A methionine on one of the target's helices sits among isoleucines and a valine, forming a greasy patch with arginines at its edges. That patch was our site, and it belongs to a bacterial STAS/SEC14 domain-containing protein.

The target sequence: MEETKFKLWYDEKEGVLRSEIYKKFDIETLEEYFAEISKFTPEQQHYIIGWVFCDAQQMPDKDARMLAKEKFKTAHFKKIANLGAKPIVRMVSNIIMIAVGKGKDNKYFESEEDALAWIRAEKEKDKKAQAS

We began with this 68-residue helical minibinder: SLKKKLIKVLESLPEKERDEAIDIIFDVLDNIDSDNLEKVLEAIFKRLSKEMPDRSFFFKYIYNNPYL

Here is the predicted structure of the unmutated complex.
């Protein structure tokens, strides 16, 4: 039985928060995940690249989905690039993000290279928006 | 694809109707015993058509129209 539920670390080179999730997102795991997220600065939380592995492919239960909605609504995330998610996991995640008004801020990629390219482009757009 | 259609429909709905549709979608997901995305999506559109009668024609049109 795996001990590690997820890993979170900041990639200074790319300026992204990196996430790898290994366990199903139940209430406990969600609370721990966002508690660890909160240890990073709001600016460090803006751009996330996340891998979905193993049991994290399981659909969260109703109460966990409701908690996820609350957490994503107040999170500092601007853009989330996802890797490894199965089709049904992608659909559920998209619907949750749509429910909090952030549906266009969540994308899925087949390669990390494409995910990083998208993130860099989104950072450029955000820099232009701040300058106006 | 039917998944892309569902996402576009949700994004086009006014907030109140979008929230209602999303509640219905998750109720389907909680009660369906299938990993088949196509079967899940079919069940979703059937429930939306049934439980949101003011939008029933719209959901049926989207589901059945190959050009959307």
């Amino acid at each position: 039985m795996e001990e590690t539920k997820f890993k979170l670390w900041y990639d200074e080179k790319e300026g992204v928060l990196r996430s790898e999730i290994y366990k199903k997102f139940d209430i406990e795991t969600l609370e721990e995940y966002f508690a660890e997220i909160s240890k990073f600065t709001p600016e460090q939380q803006h751009y996330i690249i996340g891998w979905v592995f193993c049991d994290a492919q399981q659909m969260p239960d109703k109460d966990a989905r409701m908690l996820a909605k609350e957490k994503f609504k107040t999170a500092h995330f601007k853009k989330i690039a996802n890797l490894g998610a199965k089709p049904i996991v992608r659909m559920v995640s998209n619907i949750i993000m749509i429910a909090v008004g952030k549906g266009k801020d969540n994308k899925y990629f087949e390669s990390e290279e494409d995910a990083l390219a998208w993130i860099r482009a989104e950072k450029e757009k955000d820099k232009k928006a701040q300058a106006s | 694809s039917l998944k892309k259609k569902l996402i576009k429909v949700l994004e086009s709905l006014p907030e109140k109707e979008r929230d209602e549709a999303i509640d219905i979608i998750f109720d389907v997901l909680d009660n369906i015993d299938s990993d088949n995305l196509e079967k899940v999506l079919e069940a979703i559109f059937k429930r939306l058509s049934k439980e949101m009668p003011d939008r029933s024609f719209f959901f049926k049109y989207i589901y059945n129209n190959p050009y959307l």

Every structure and binding outcome here came from computation, and none was measured. In the starting model, the binder's first three helices covered the target's M59, I88, M91, I95, I98 and A99, while binder D30 formed a salt bridge with target R65. Each trial altered the best design so far, which we'll call the template.

## Trial 1

Introduced into the binder, L37→F left the predicted affinity about the same. Leucine, on helix 3, had rested against the target's M91, and phenylalanine did likewise. Binder L29 picked up M91 as K3 let it go. The larger hydrophobe apparently fitted but added little, so the template stayed.

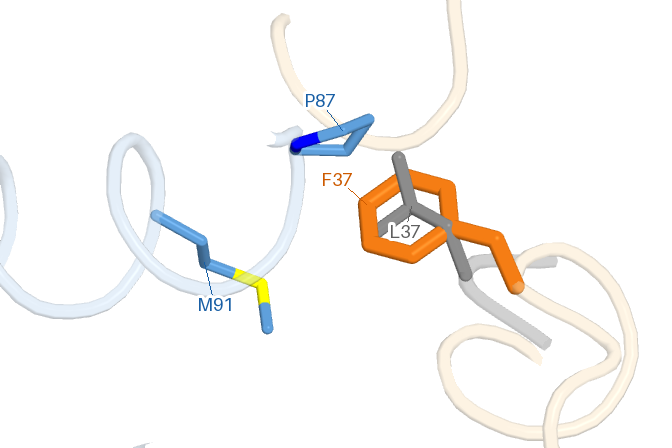
L37→F beside target P87 and M91, with the old side chain gray, the new one orange and target residues blue. Throughout, dashed lines are the polar contacts of just the one model drawn; the text counts only contacts that most of the models share.

## Trial 2

Carrying I7→F + I25→F + F26→Q, the binder was predicted to bind far more weakly than the template. I7 had met target I98, I25 had grazed I95, and F26 had lain against R65 and I95. The variant could not be placed reliably. Losing the ring at 26 may have uncovered greasy surface, though the added bulk elsewhere could also be responsible.

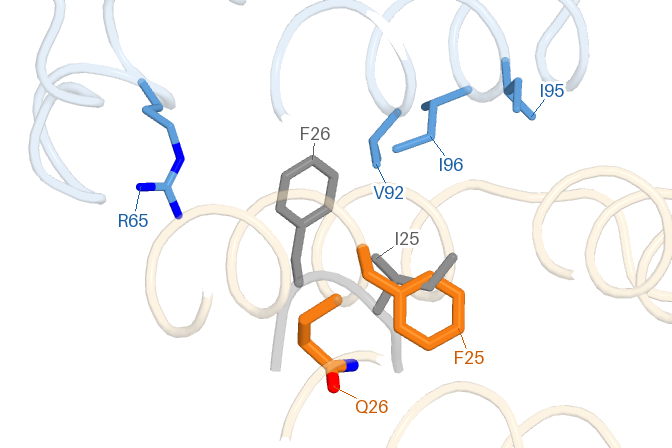
F26→Q and I25→F near target R65, V92, I95 and I96.

## Trial 3

With K3→V + R18→Y + D30→W, the binder likely ranked far below the template. K3 had touched target M91, and R18 had skimmed I98. D30 had paired with R65, which a bulky, uncharged tryptophan cannot do in the same way. That is a plausible cost, but no dependable pose emerged to check it.

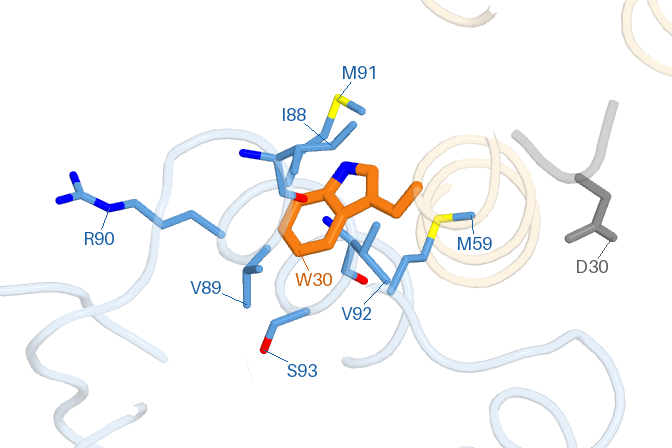
D30→W, laid onto the template's pose, near target M59, I88, M91 and V92.

## Trial 4

Next came E11→K + I22→V + L37→D, and this binder was predicted to bind about as strongly as the template. Position 11 lost target I98, the shorter valine only brushed I95 and A99, and aspartate hardly reached M91. However, the pose shifted: binder L2 found M91, and K3 met N94 and hydrogen-bonded to the backbone of N106. Those gains may have offset the losses. We kept the template.

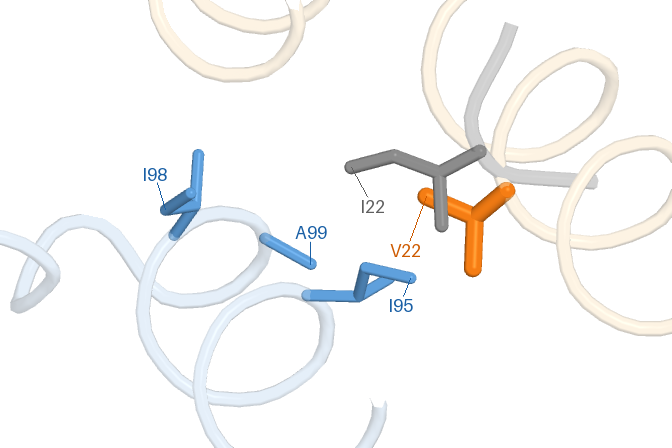
I22→V facing target I95, I98 and A99.

## Trial 5

Together, E11→L + I25→R + F26→Y sharply lowered the predicted affinity, and the model settled on no trustworthy complex. E11 had leaned on target I98, and both I25 and F26 had faced I95. A new charge and a new hydroxyl beside that isoleucine could be costly to bury, although neither was tested alone.

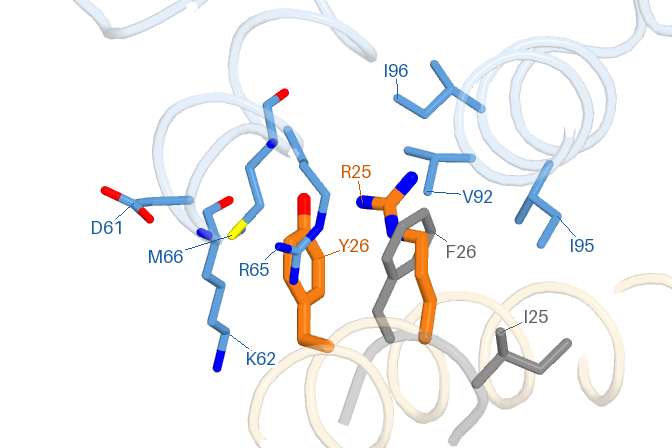
F26→Y and I25→R, laid onto the template's pose, near target R65, V92, I95 and I96.

## Trial 6

Carrying R18→N + L29→P + L41→H, the binder was weaker than the template in the prediction. R18 had been at the fringe of target I98, L29 against M59, and L41 against M91. Proline may have disrupted helix 2, and histidine is a more polar partner for methionine, but the variant's placement was too uncertain to tell.

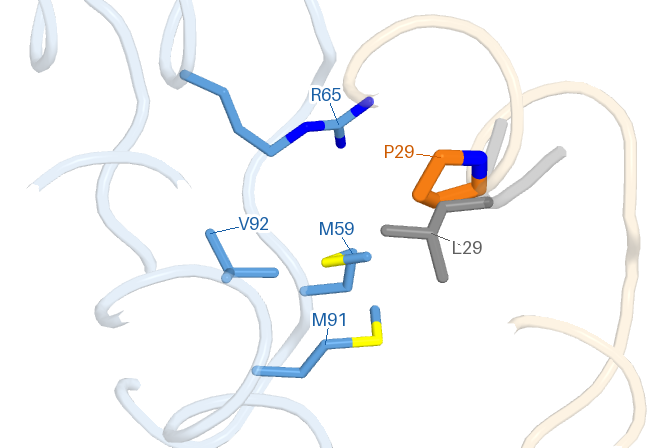
L29→P near target M59, R65, M91 and V92.

## Trial 7

With S1→G + S56→A + F57→D, the binder likely ranked alongside the template, which we retained. Neither the N-terminus nor these helix 4 positions held the target before or after. Elsewhere, binder L6 replaced K3 against target M91 and D19 formed a salt bridge with K69, with no evident net benefit.

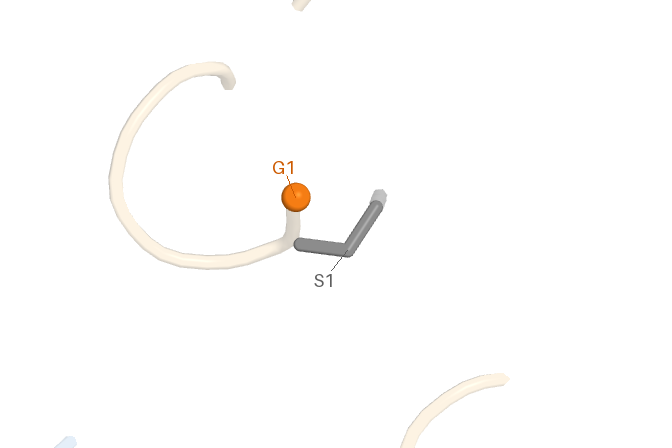
S1→G, with no target residue close enough to draw.

## Trial 8

We then evaluated L10→N, and this binder was expected to bind far more weakly than the template. Leucine had reached from helix 1 to target I98, and with asparagine there was no convincing pose. Here we can assign the loss to one substitution. Asparagine is similar in size but polar, so the position probably needs a hydrophobe, whether to cover the target or to hold the binder's helices together.

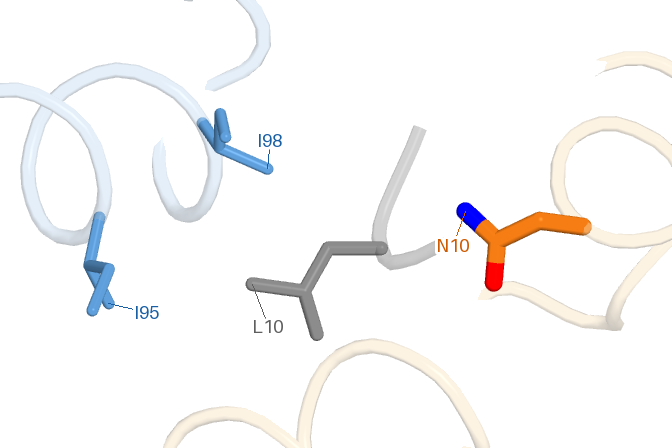
L10→N, laid onto the template's pose, beside target I95 and I98.

## Trial 9

Introduced on its own, I7→L improved the predicted affinity. Isoleucine had touched target I98, and leucine kept that contact while also reaching N94, although binder L41 slipped off M91. Leucine branches farther from the backbone and suits helices well, which may have given a better fit. This design became the template.

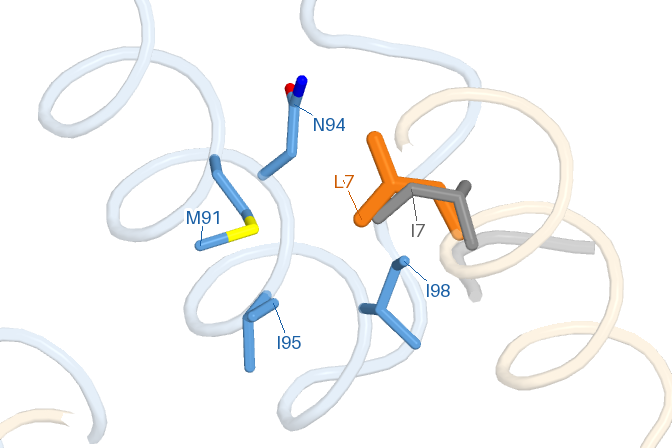
I7→L among target M91, N94, I95 and I98.

## Trial 10

Carrying K3→Y + E11→K + R18→P, the binder was greatly impaired in predicted binding. K3 had lain against target M91, and E11 and R18 against I98, but the variant found no reliable position. Since E11→K had been tolerated in trial 4, in different company, suspicion falls more on the proline in helix 2 or the bulky tyrosine.

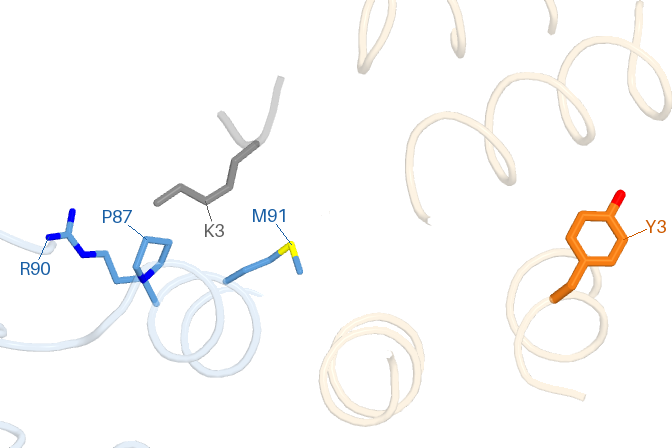
K3→Y, laid onto the template's pose, near target P87, R90 and M91.

## Trial 11

With R18→M + D30→M + L37→K, the binder likely fell well behind the template, and its pose was unresolved. The substitutions removed the arginine beside target I98, took away the acid paired with R65, and put a charge where leucine had met M91. Position 37 had accepted a charge in trial 4, so the missing salt bridge is a tempting, unproven explanation.

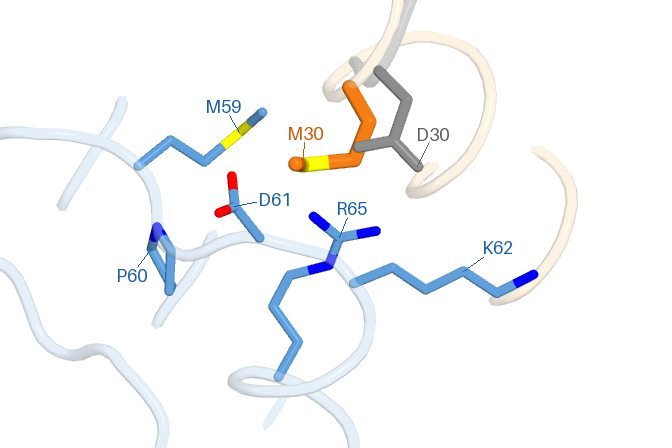
D30→M, laid onto the template's pose, near target M59, K62 and R65.

## Trial 12

Next we evaluated K3→E + E17→D + S34→T, and this binder was predicted to bind far more strongly than the template. Like lysine, glutamate at 3 lay against target M91, but it also formed a salt bridge with R90. Position 17 stayed clear of the target, position 34 lost its faint touch on I88, and binder L41 regained M91. The charge reversal is the most natural explanation, though it was not isolated. All three substitutions entered the template.

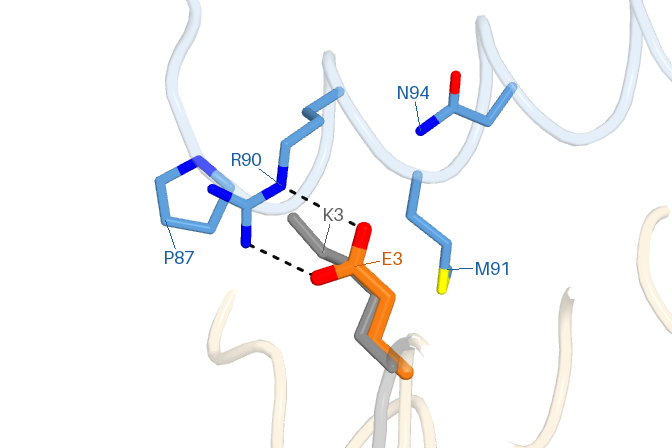
K3→E beside target P87, R90, M91 and N94.

## Trial 13

The substitution A43→K essentially conserved the predicted affinity. Neither alanine nor lysine at this helix 3 position made lasting contact with the target, so the longer, charged side chain presumably found room in solvent. The template was unchanged.

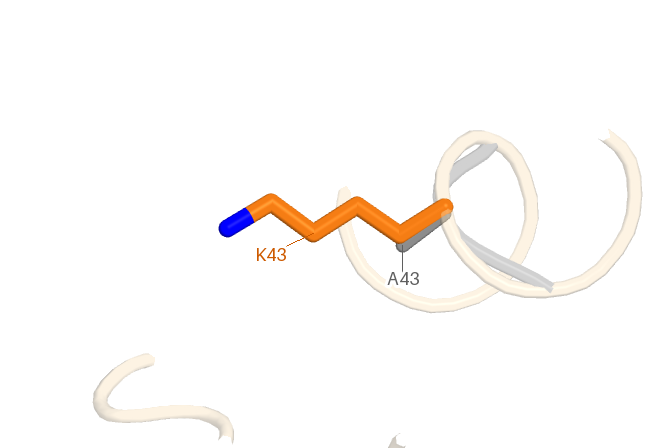
A43→K, with no target residue within drawing range.

## Trial 14

Carrying I32→S + R47→E + L68→I, the binder improved on the template in predicted binding. None of these residues engaged the target before or after. Elsewhere, binder L29 gained target M91 and T34 gained I88, while I25, V40 and I44 lost I95, I88 and M91, respectively. These contacts do not readily explain the improvement. We carried all three substitutions forward.

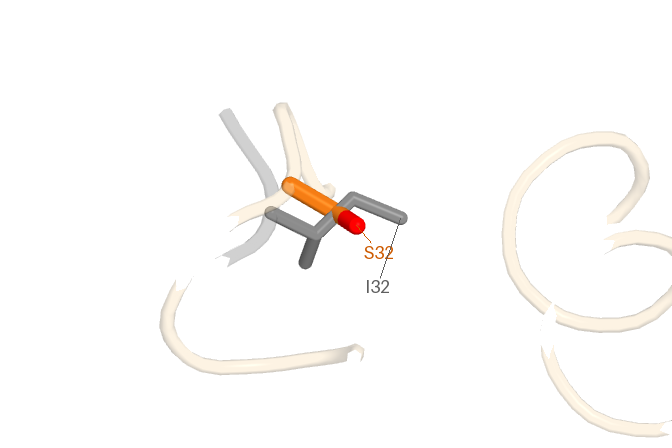
I32→S, with no target residue near enough to show.

## Trial 15

With E11→M + I22→T + F26→N, the binder likely ranked far beneath the template. Methionine kept target I98 and added K104, but threonine lost A99 and only grazed I95. Phenylalanine had spanned R65, V92 and I95, whereas asparagine hydrogen-bonded to R65 and left the other two. Binder L29 also lost M91. The new polar contacts seemingly could not replace the hydrophobic cover from helix 2.

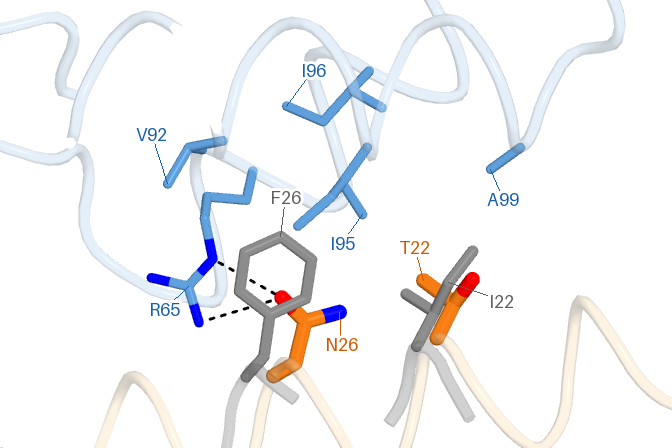
F26→N and I22→T near target R65, V92, I95 and A99.

## Trial 16

We evaluated I25→F + L37→F + L41→K, and this binder was computed to bind much more weakly than the template. F25 made firmer contact with target I95 and reached M91, and F37 kept leucine's partners, P87, I88 and M91. Lysine at 41 all but lost M91, and binder L29 moved from M91 to I88. L37→F alone had been neutral earlier, so the lysine or crowding by F25 seems the likelier cause.

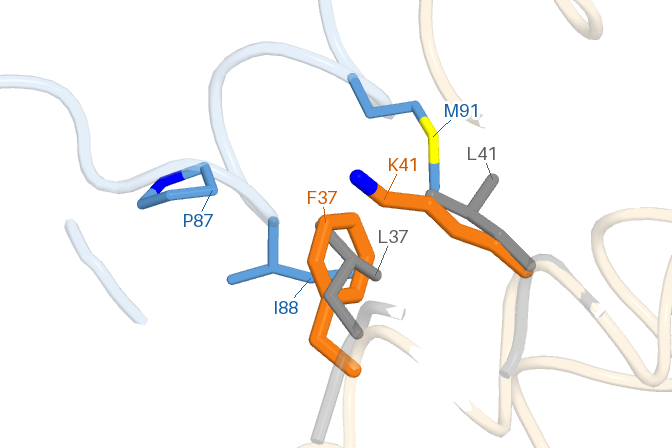
L37→F and L41→K around target P87, I88 and M91.

## Trial 17

Introduced together, E3→R + L10→M + R18→Q severely compromised the predicted affinity. Methionine kept leucine's contacts with target I95 and I98, and position 18 remained marginal. Arginine at 3 still touched M91, but the salt bridge with R90 was gone, leaving like charges close together. That fits our reading of trial 12, although binder L37 also lost I88. A new bridge from binder D19 to target K69 did not rescue the design.

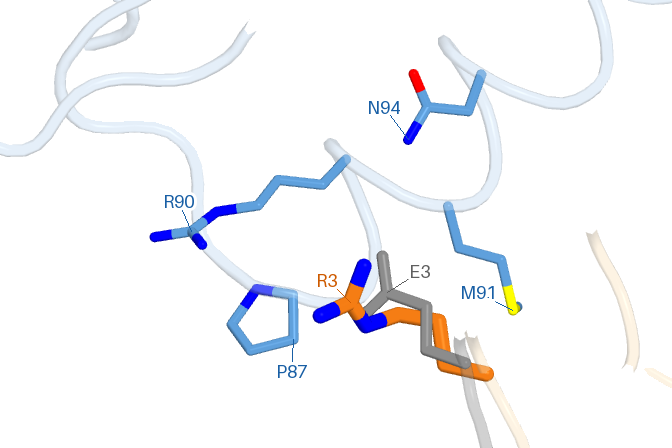
E3→R beside target P87, R90, M91 and N94.

## Trial 18

Carrying E3→H + E11→R + L41→F, the binder was far weaker than the template in predicted binding. Histidine touched target R90 and M91 and hydrogen-bonded to N94, but gave up the salt bridge. Arginine at 11 only skimmed I98 and G103. F41 kept M91, while binder L37 lost it. Again, losing the acid at 3 may have mattered, as may the added bulk at 41.

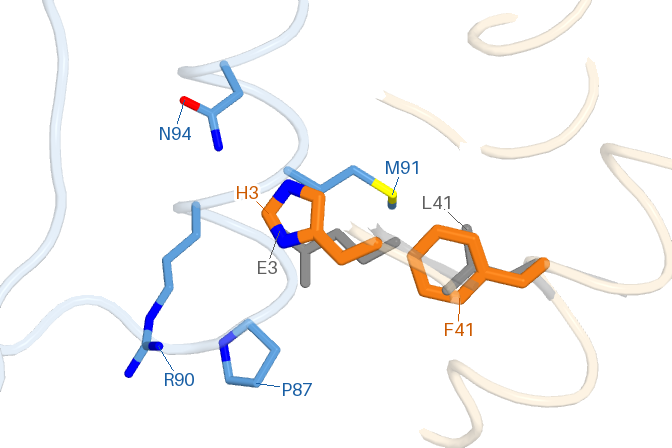
E3→H and L41→F near target P87, R90, M91 and N94.

## What the target wants

The best design came from trial 14. It carried K3→E + I7→L + E17→D + I32→S + S34→T + R47→E + L68→I, had a confidently modelled interface, and was predicted to bind far better than the start.

Its sequence: SLEKKLLKVLESLPEKDRDEAIDIIFDVLDNSDTDNLEKVLEAIFKELSKEMPDRSFFFKYIYNNPYI

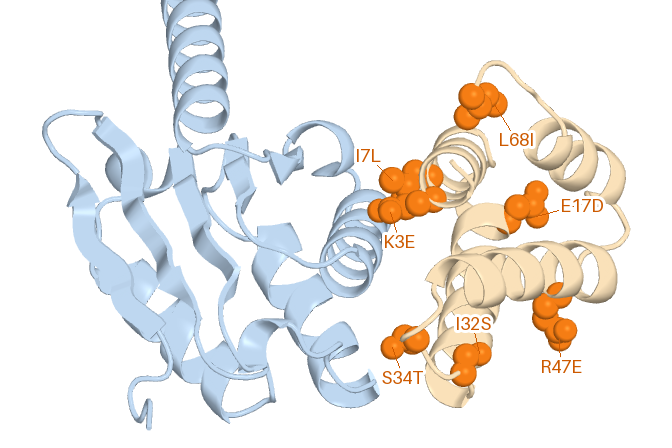
The final complex, with the target pale blue, the binder pale orange and side chains that differ from the start as orange spheres.

The predictions favor a hydrophobic face with acids at its edges. On the binder, leucines at 7 and 10 covered target I98, and these positions have the clearest evidence: leucine beat isoleucine at 7 and asparagine at 10. I22 and F26 covered target I95 and its neighbours, while L29, L37 and L41 surrounded M91. At the rim, E3 paired with target R90 and D30 with R65.

Position 37 was comparatively forgiving, as were 1, 43, 56 and 57 away from the interface. The models argue against polar side chains at 10, 26 and 41, against giving up either salt bridge, and against proline in helix 2. Apart from position 10, those warnings rest on combined substitutions, so they are less certain.